Design review of a minibinder against a Proteocatella (2Fe-2S) ferredoxin domain-containing protein

The binder covers a mixed surface on its target, a (2Fe-2S) ferredoxin domain-containing protein from Proteocatella: a helical face, a neighboring strand and the loops beside them. Every structure and outcome here comes from computational prediction, with nothing measured in a laboratory.

Target sequence: MVEVVICVGSSCHMKGSYRVVQTFKEMAQEHGVSDKINIKASFCMKNCVNGISTSVDGQLISGVNISNAPDRFLEFILPKAVSDNS

Starting binder, 72 residues: GPSEAFREAAERFFGLAIKALEEHPVDEELKQLLAQAYLDVTKEAFKRFMDYAKKNYPKIYEILKDAYKELQ

The two are predicted to dock like this:
Amino acid sequence: MVEVVICVGSSCHMKGSYRVVQTFKEMAQEHGVSDKINIKASFCMKNCVNGISTSVDGQLISGVNISNAPDRFLEFILPKAVSDNS
Amino acid sequence: GPSEAFREAAERFFGLAIKALEEHPVDEELKQLLAQAYLDVTKEAFKRFMDYAKKNYPKIYEILKDAYKELQ
Repeated sequence: MVEVVICVGSSCHMKGSYRVVQTFKEMAQEHGVSDKINIKASFCMKNCVNGISTSVDGQLISGVNISNAPDRFLEFILPKAVSDNS
Repeated sequence: GPSEAFREAAERFFGLAIKALEEHPVDEELKQLLAQAYLDVTKEAFKRFMDYAKKNYPKIYEILKDAYKELQ
């Protein structure tokens, strides 16, 4: 199970974290990995300077925004989801 | 998926709700209910959040009630 935590504090919400969450959910469905990914929302107010604060299995990934969310999913989330065989 | 109008109403609601929760001391249950609505954007999730707010956080309920009408 890949844990994805997305900051949804007011700063990150203004930057589009709602849309990023929806993009990650839609792409998980498209790739058949919805049951491999656990998305959580965090009201953390720290370190939202470089895009939307996002972590994958506890590792922060940088520069997440609405425009690059599909690429960030493909680069950091999908490989872990497909390698998490059960 | 939800209609575009519902998504836009939900996005406005979330902006107001997140700000309200940041400006008022709230318990973890209210935060979890909002996080659940954020993740699983359904009328049921919004209703659970608003019912809890109406009972326990009437100031937050009043801030959000007009935006909530657009989600019903």

In the starting model, the binder's first helix lies against target Ser10, His13, Tyr18 and Arg19. Its second helix shares that helical face and also reaches the target's strand around Ala41 and loop residue Phe43. Each design is made from, and compared with, the best one so far, called the reference.

Design 1. K31R replaces a lysine in the binder's second helix that rests against target Phe43. Versus the reference, this variant is predicted to be about an equally good binder, and it is not kept. The arginine only grazes Phe43, but preserves a long, positive side chain, which may be enough here.

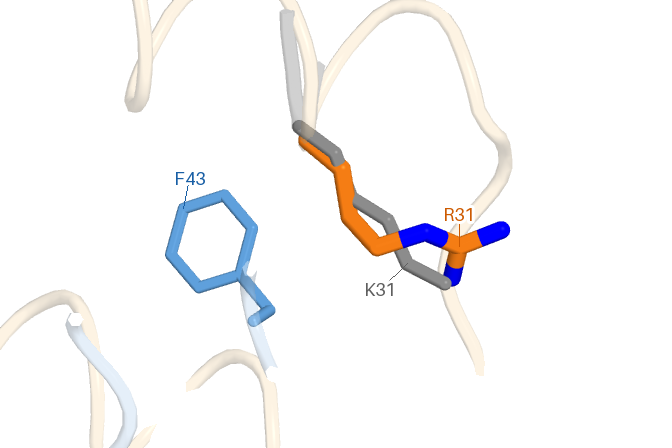
K31R beside target Phe43, with the old side chain in gray, the new one in orange and the target in blue. Dashes in these pictures mark polar contacts in a single prediction; a bond that most other predictions lack is treated as absent in the text.

Design 2. D40V changes a second-helix aspartate that just brushes target Lys25. The substitution leaves the modelled complex essentially unchanged, and the reference stands. Valine is equally marginal against Lys25, suggesting that the aspartate's charge contributes little.

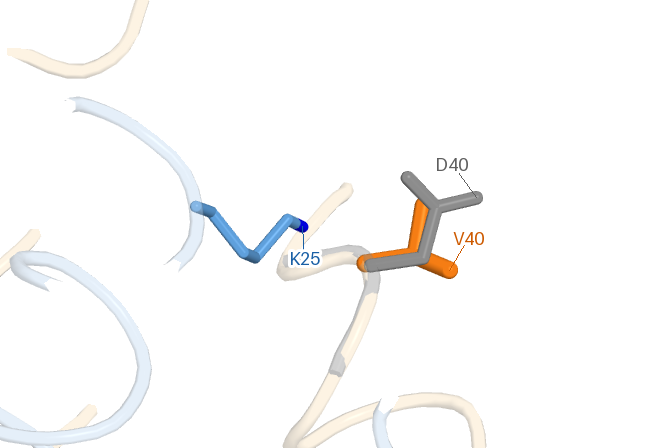
D40V shown with target Lys25.

Design 3. D40N turns the same aspartate, at the fringe of target Lys25, into its uncharged amide. The predicted binding verdict is neutral, so the aspartate stays. Asparagine forms a hydrogen bond to Lys25, but such a bond may gain little where water competes for both partners.

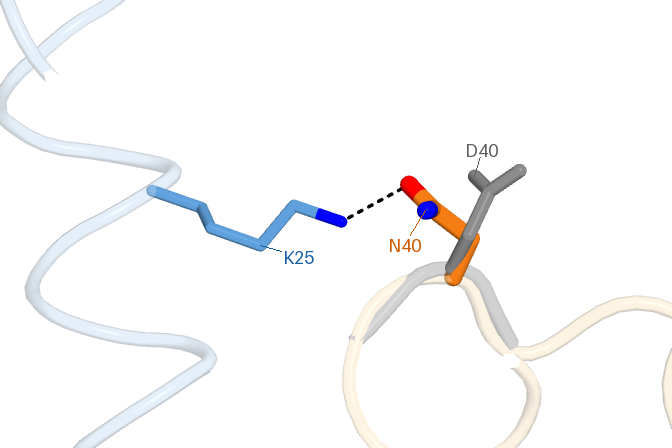
D40N shown with target Lys25.

Design 4. Y38S replaces a second-helix tyrosine nestled among target Val8, His13, Ser17, Tyr18 and Val21, with hydrogen bonds to His13, Ser17 and the Tyr18 backbone. Versus the reference, the variant is predicted to be the weaker binder and is dropped. It cannot be placed reliably on the target, so its contacts are unknown. Serine keeps a hydroxyl but presumably lacks the reach and bulk for this site.

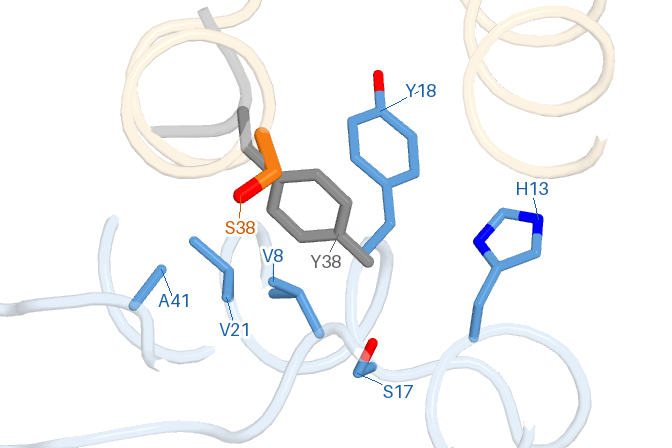
Y38S among target Val8, His13, Ser17, Tyr18 and Val21.

Design 5. Y38Q puts glutamine in place of that tyrosine on the target's helical face. The substitution is predicted to destabilize the complex, and the tyrosine stays. Again no dependable binding arrangement emerges. Glutamine is longer than serine and can form hydrogen bonds, but a flexible amide probably cannot stand in for a broad, rigid ring.

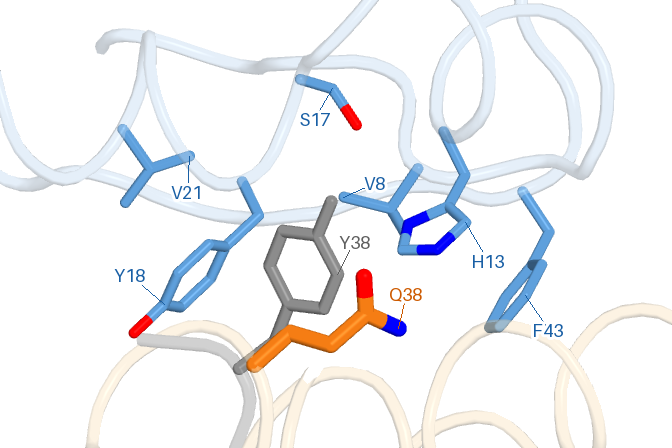
Y38Q among target Val8, His13, Ser17, Tyr18 and Val21.

Design 6. L39F changes the next binder residue, which lies on target strand residues Ile39, Lys40 and Ala41 and makes a backbone hydrogen bond with target Lys25. The computed verdict is unfavorable, and leucine is retained. The variant's position on the target is uncertain. Both residues are hydrophobic, so the likely problem is the ring's size or shape.

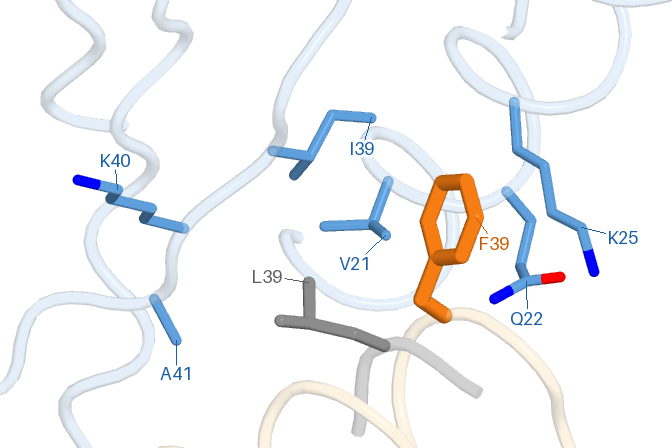
L39F near target Lys25, Ile39, Lys40 and Ala41.

Design 7. E11F replaces a first-helix glutamate that forms a salt bridge with target Arg19, touches target Tyr18 and has a backbone hydrogen bond to target His13. The variant is expected to bind about as well as the reference and is not adopted. Phenylalanine gives up the salt bridge, keeps the other interactions and also leans on His13. The added packing may offset the lost charge pair.

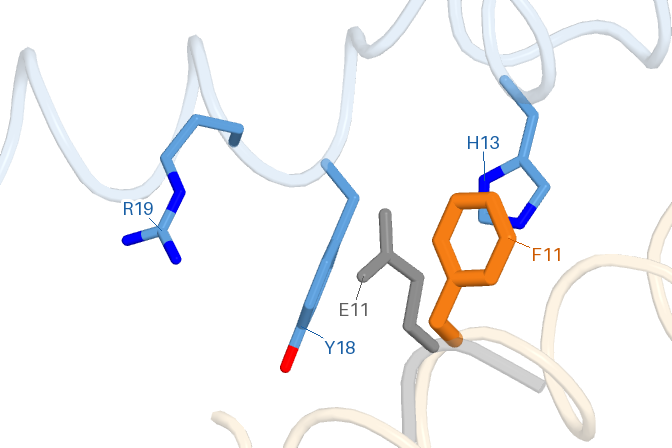
E11F with target His13, Tyr18 and Arg19.

Design 8. D40E lengthens the binder's acidic side chain that skims target Lys25. The predicted stability of the complex is about unchanged, and the reference stands. Glutamate still hardly reaches Lys25, consistent with a tolerant position on the rim of the interface.

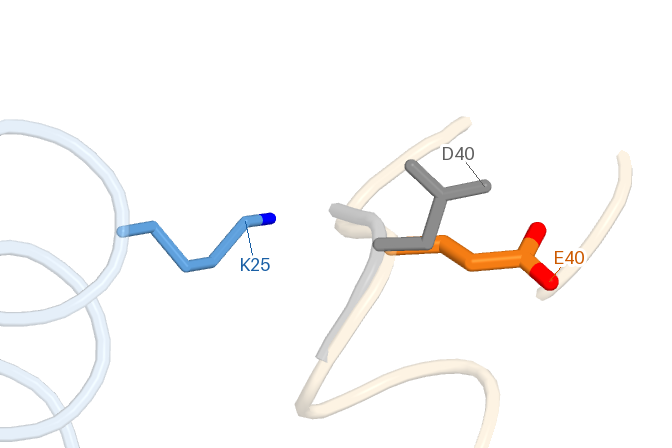
D40E shown with target Lys25.

Design 9. G15F + I18T + A35E + L39Y alters both contacting helices. Binder Gly15 has a backbone hydrogen bond to target His13, and binder Ile18 covers target Val8, Gly9, Ser10 and His13. Binder Ala35 meets target Phe43, while binder Leu39 lies along the strand. The predicted verdict is unfavorable, and the set is discarded. The new phenylalanine contacts target His13 and Met14 without the backbone bond, and threonine touches only Ser10 and Phe43. Glutamate spreads over target Ala41 to Phe43 and bonds to the Phe43 backbone. Tyrosine leaves target Lys40 and Ala41 and engages target Gln22 and Lys25. Reduced hydrophobic coverage may outweigh the gains, though no single substitution can be blamed.

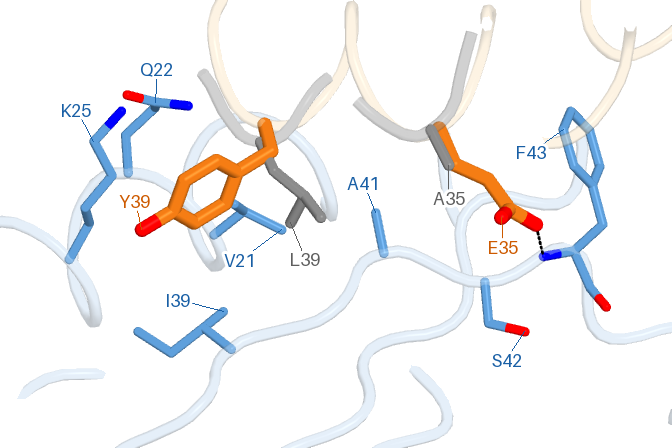
L39Y and A35E with target Gln22, Lys25, Ile39, Ala41, Ser42 and Phe43.

Design 10. F14L exchanges a first-helix phenylalanine that sits against target Tyr18. Versus the reference, the variant is predicted to be the stronger binder, and it becomes the new reference. Leucine touches the same tyrosine, so the contacts alone do not explain the gain. It may fit more comfortably there or better support the helix.

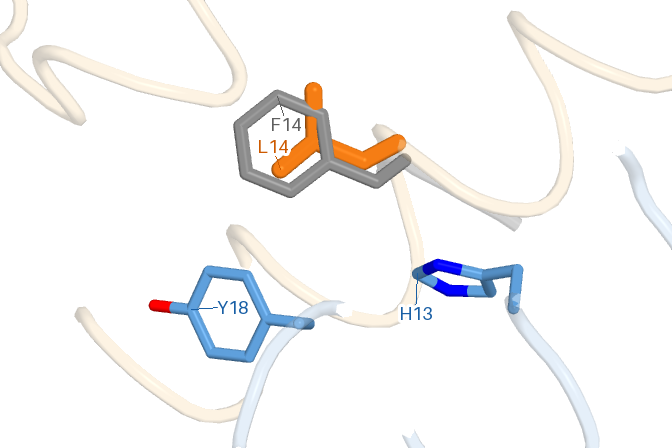
F14L with target His13 and Tyr18.

Design 11. G1S changes the binder's first residue, which has no lasting contact with the target. The substitution is predicted to stabilize the complex and is carried forward with F14L. Serine makes no persistent contact either, leaving the result unexplained by the interface.

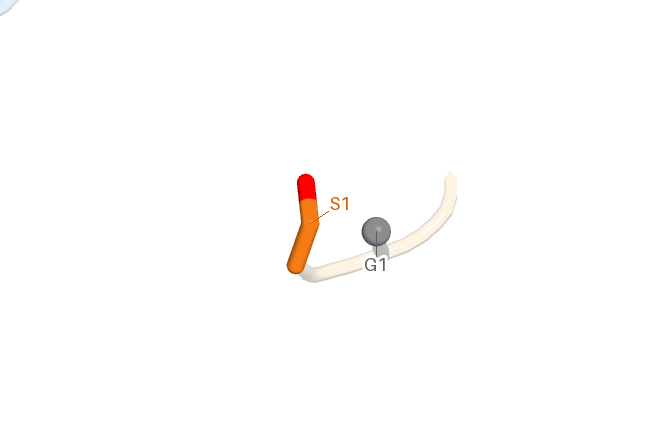
G1S, with no target residue near enough to be drawn.

Design 12. E11G removes the binder side chain that touches target Tyr18 and pairs with target Arg19. The computed binding verdict is unfavorable, so glutamate stays. Only the backbone bond to target His13 survives. Since phenylalanine is tolerated here without the salt bridge, the likelier costs are the lost Tyr18 contact and glycine's tendency to loosen a helix.

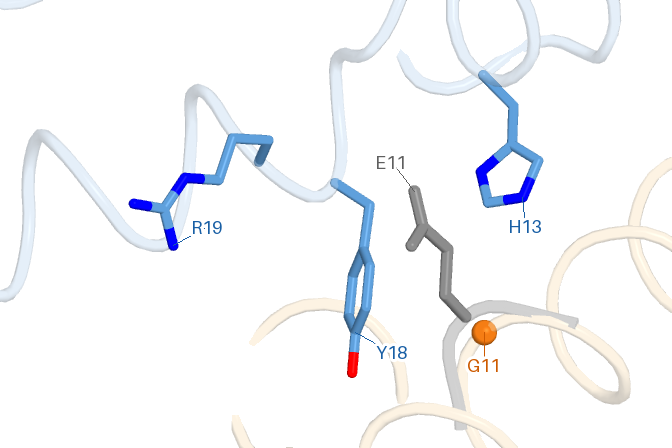
E11G with target His13, Tyr18 and Arg19.

Design 13. R7H + L14V + K31I + V41M centers on target Tyr18, which has a backbone hydrogen bond with binder Arg7 and contacts binder Leu14 and Val41. Binder Lys31 only brushes target Phe43 in this reference. The variant is predicted to be a much weaker binder and is rejected. With no trustworthy placement on the target, the cause cannot be assigned. A disturbed fit around Tyr18 is plausible, as is the cost of putting beta-branched valine and isoleucine into helices.

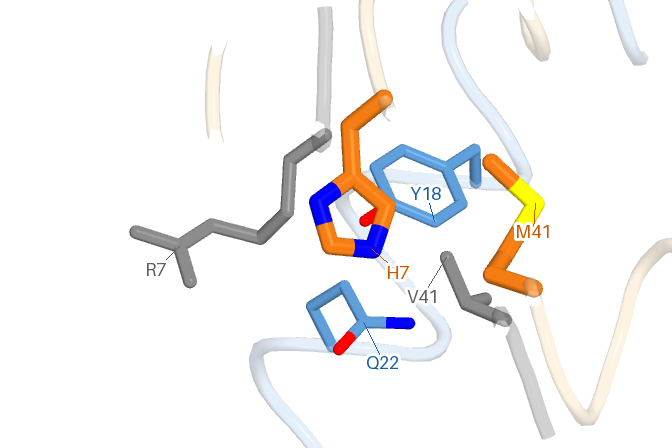
R7H and V41M with target Tyr18 and Gln22.

Design 14. L16V + A35L + Q36E + D40E changes binder Leu16 and Gln36, which have no regular target partners, along with Ala35 against target Phe43 and Asp40 at the edge of target Lys25. The combination stabilizes the modelled complex, and all four substitutions enter the reference. Binder Leu35 spans target Ala41, Ser42 and Phe43, while the other three gain no contacts. Elsewhere, binder Ile18 and Lys31 settle against Phe43, and binder Tyr38 loses touch with target Val21. Fuller burial of Phe43 is a reasonable explanation, although A35L is not tested alone.

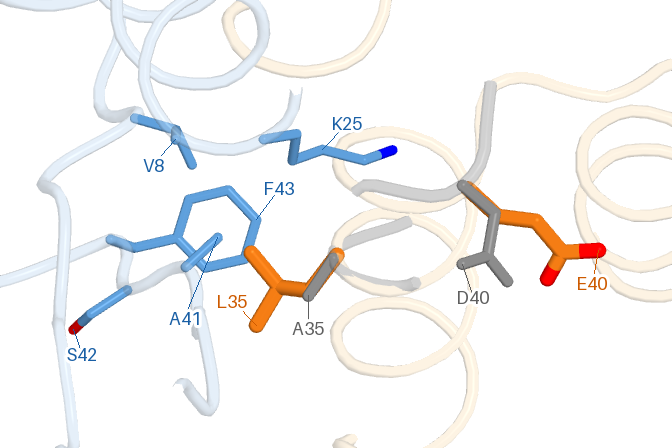
A35L and D40E with target Lys25, Ala41, Ser42 and Phe43.

Design 15. K31I, now on its own, replaces the binder lysine lying against target Phe43. The predicted verdict is strongly unfavorable, and lysine is kept. Isoleucine still contacts Phe43, so the contacts do not account for the loss. Given that arginine is tolerated, the position may prefer a long, positive, helix-friendly residue.

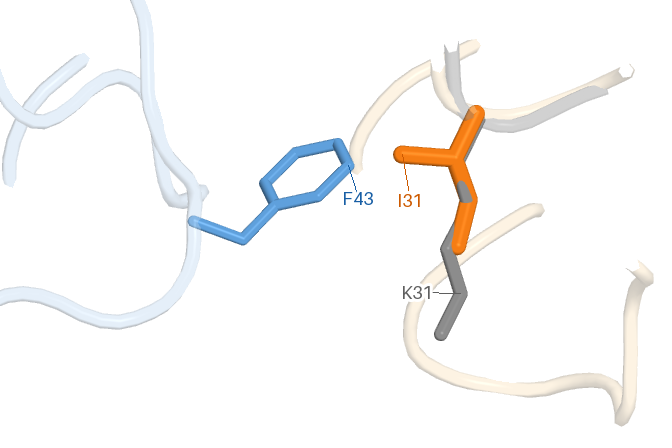
K31I shown with target Phe43.

Design 16. K55E reverses a charge in the binder's third helix, at a residue with no sustained target contact. The variant is predicted to bind about as well as the reference and is not carried forward. Glutamate also stays out of the interface, which probably explains the indifference.

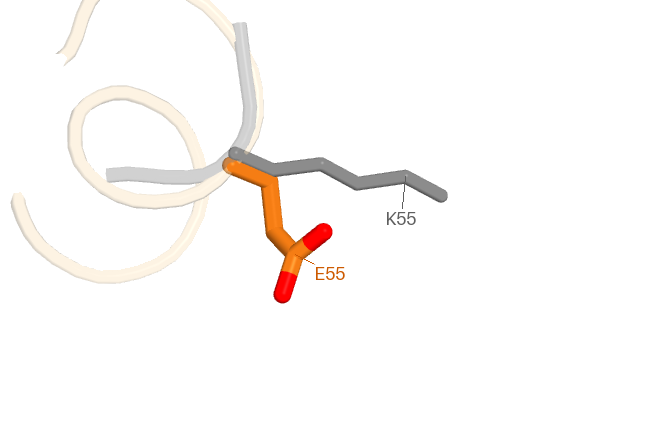
K55E, with no target residue near enough to be drawn.

Design 17. Y38H replaces the binder tyrosine that now contacts target Val8, His13 and Tyr18 and hydrogen-bonds to His13, Ser17 and the Tyr18 backbone. The substitution greatly destabilizes the modelled complex and is dropped. Histidine keeps only the Val8 contact and adds a backbone bond with target Gln22. Taken with serine and glutamine, this suggests that the site needs tyrosine's combination of a large ring and a far-reaching hydroxyl.

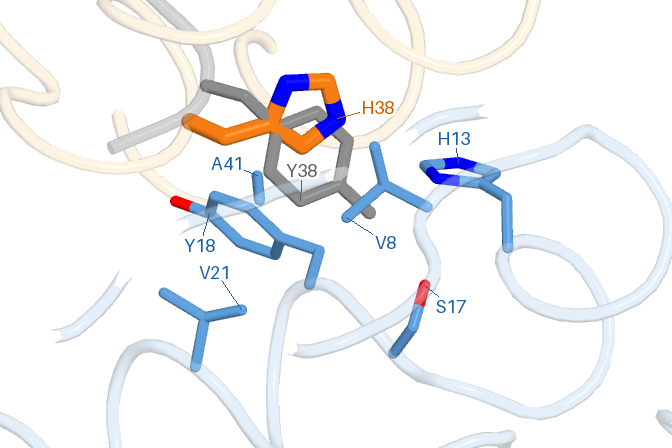
Y38H among target Val8, His13, Ser17, Tyr18 and Val21.

Design 18. E11D + L14F + Y38H + L39K changes three binder residues that touch target Tyr18, including the partner of target Arg19, plus the leucine on the target's strand. The computed verdict is strongly unfavorable, and the reference stands. Aspartate loses the salt bridge but adds a hydrogen bond to target His13, and phenylalanine still meets Tyr18. Histidine touches target Val8, Tyr18 and Val21 without the tyrosine's hydrogen bonds, while lysine keeps only the backbone bond to target Lys25. Y38H is very costly alone and could suffice, though uncovering the strand and undoing F14L may contribute.

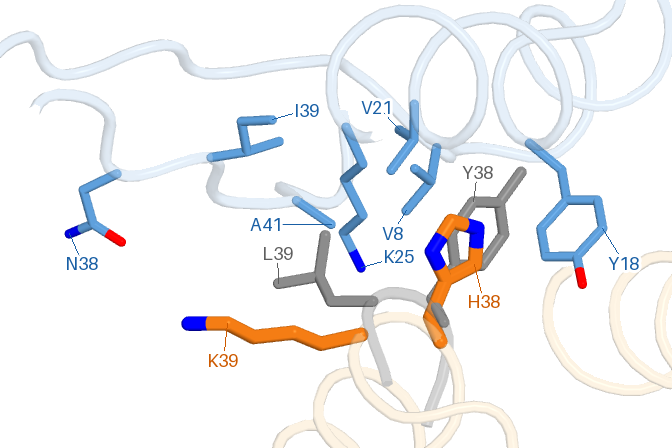
Y38H and L39K with target Val8, Tyr18, Val21, Lys25, Ile39 and Ala41.

Design 19. R7S replaces a first-helix arginine that has a backbone hydrogen bond to target Tyr18. Versus the reference, the variant is predicted to be the stronger binder and is adopted. Serine keeps that bond and adds a side-chain hydrogen bond to Tyr18. Binder Glu11 no longer presses against target Arg19, although their salt bridge holds. The gain may come from the new bond or from relief of repulsion, since binder Arg7 lies near Arg19 in the starting model.

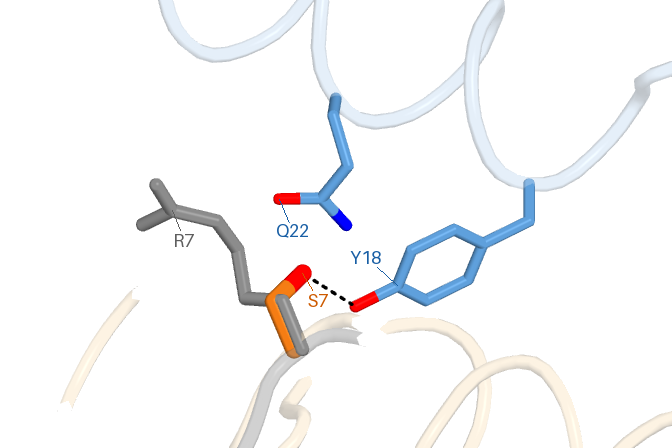
R7S with target Tyr18 and Gln22.

Design 19 is the best overall, carrying G1S + R7S + F14L + L16V + A35L + Q36E + D40E. Its interface is modelled with confidence, and it is predicted to bind far better than the starting design.

Final binder: SPSEAFSEAAERFLGVAIKALEEHPVDEELKQLLLEAYLEVTKEAFKRFMDYAKKNYPKIYEILKDAYKELQ

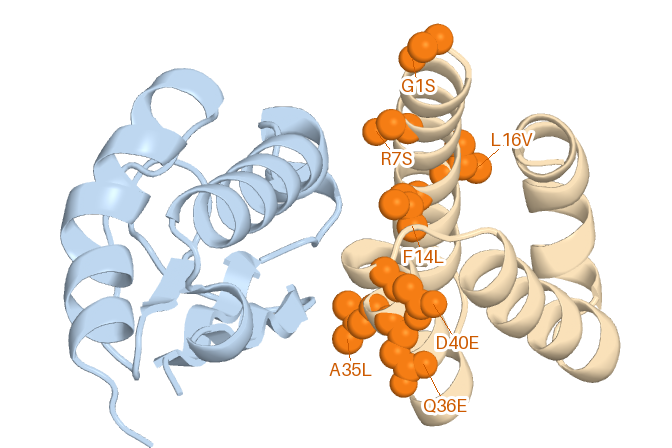
The whole final complex, with the target in pale blue, the binder in pale orange and side chains that differ from the start as orange spheres.

The predictions favor a binder anchored by Tyr38 on the target's helical face and Leu39 on its strand. Around target Tyr18, they favor serine at binder position 7, leucine at 14 and a side chain at 11 that reaches the ring, whether glutamate or phenylalanine. Around target Phe43, they favor a long, positive residue at binder position 31 and, on the evidence of a combined change, leucine at 35. Binder Gly15, Ile18, Glu22, Leu34 and Val41 complete the interface but are not tested individually, while positions 40 and 55 appear tolerant. The changes they disfavor in the binder are smaller polar residues at 38, phenylalanine at 39 (and possibly tyrosine or lysine), glycine at 11 and isoleucine at 31.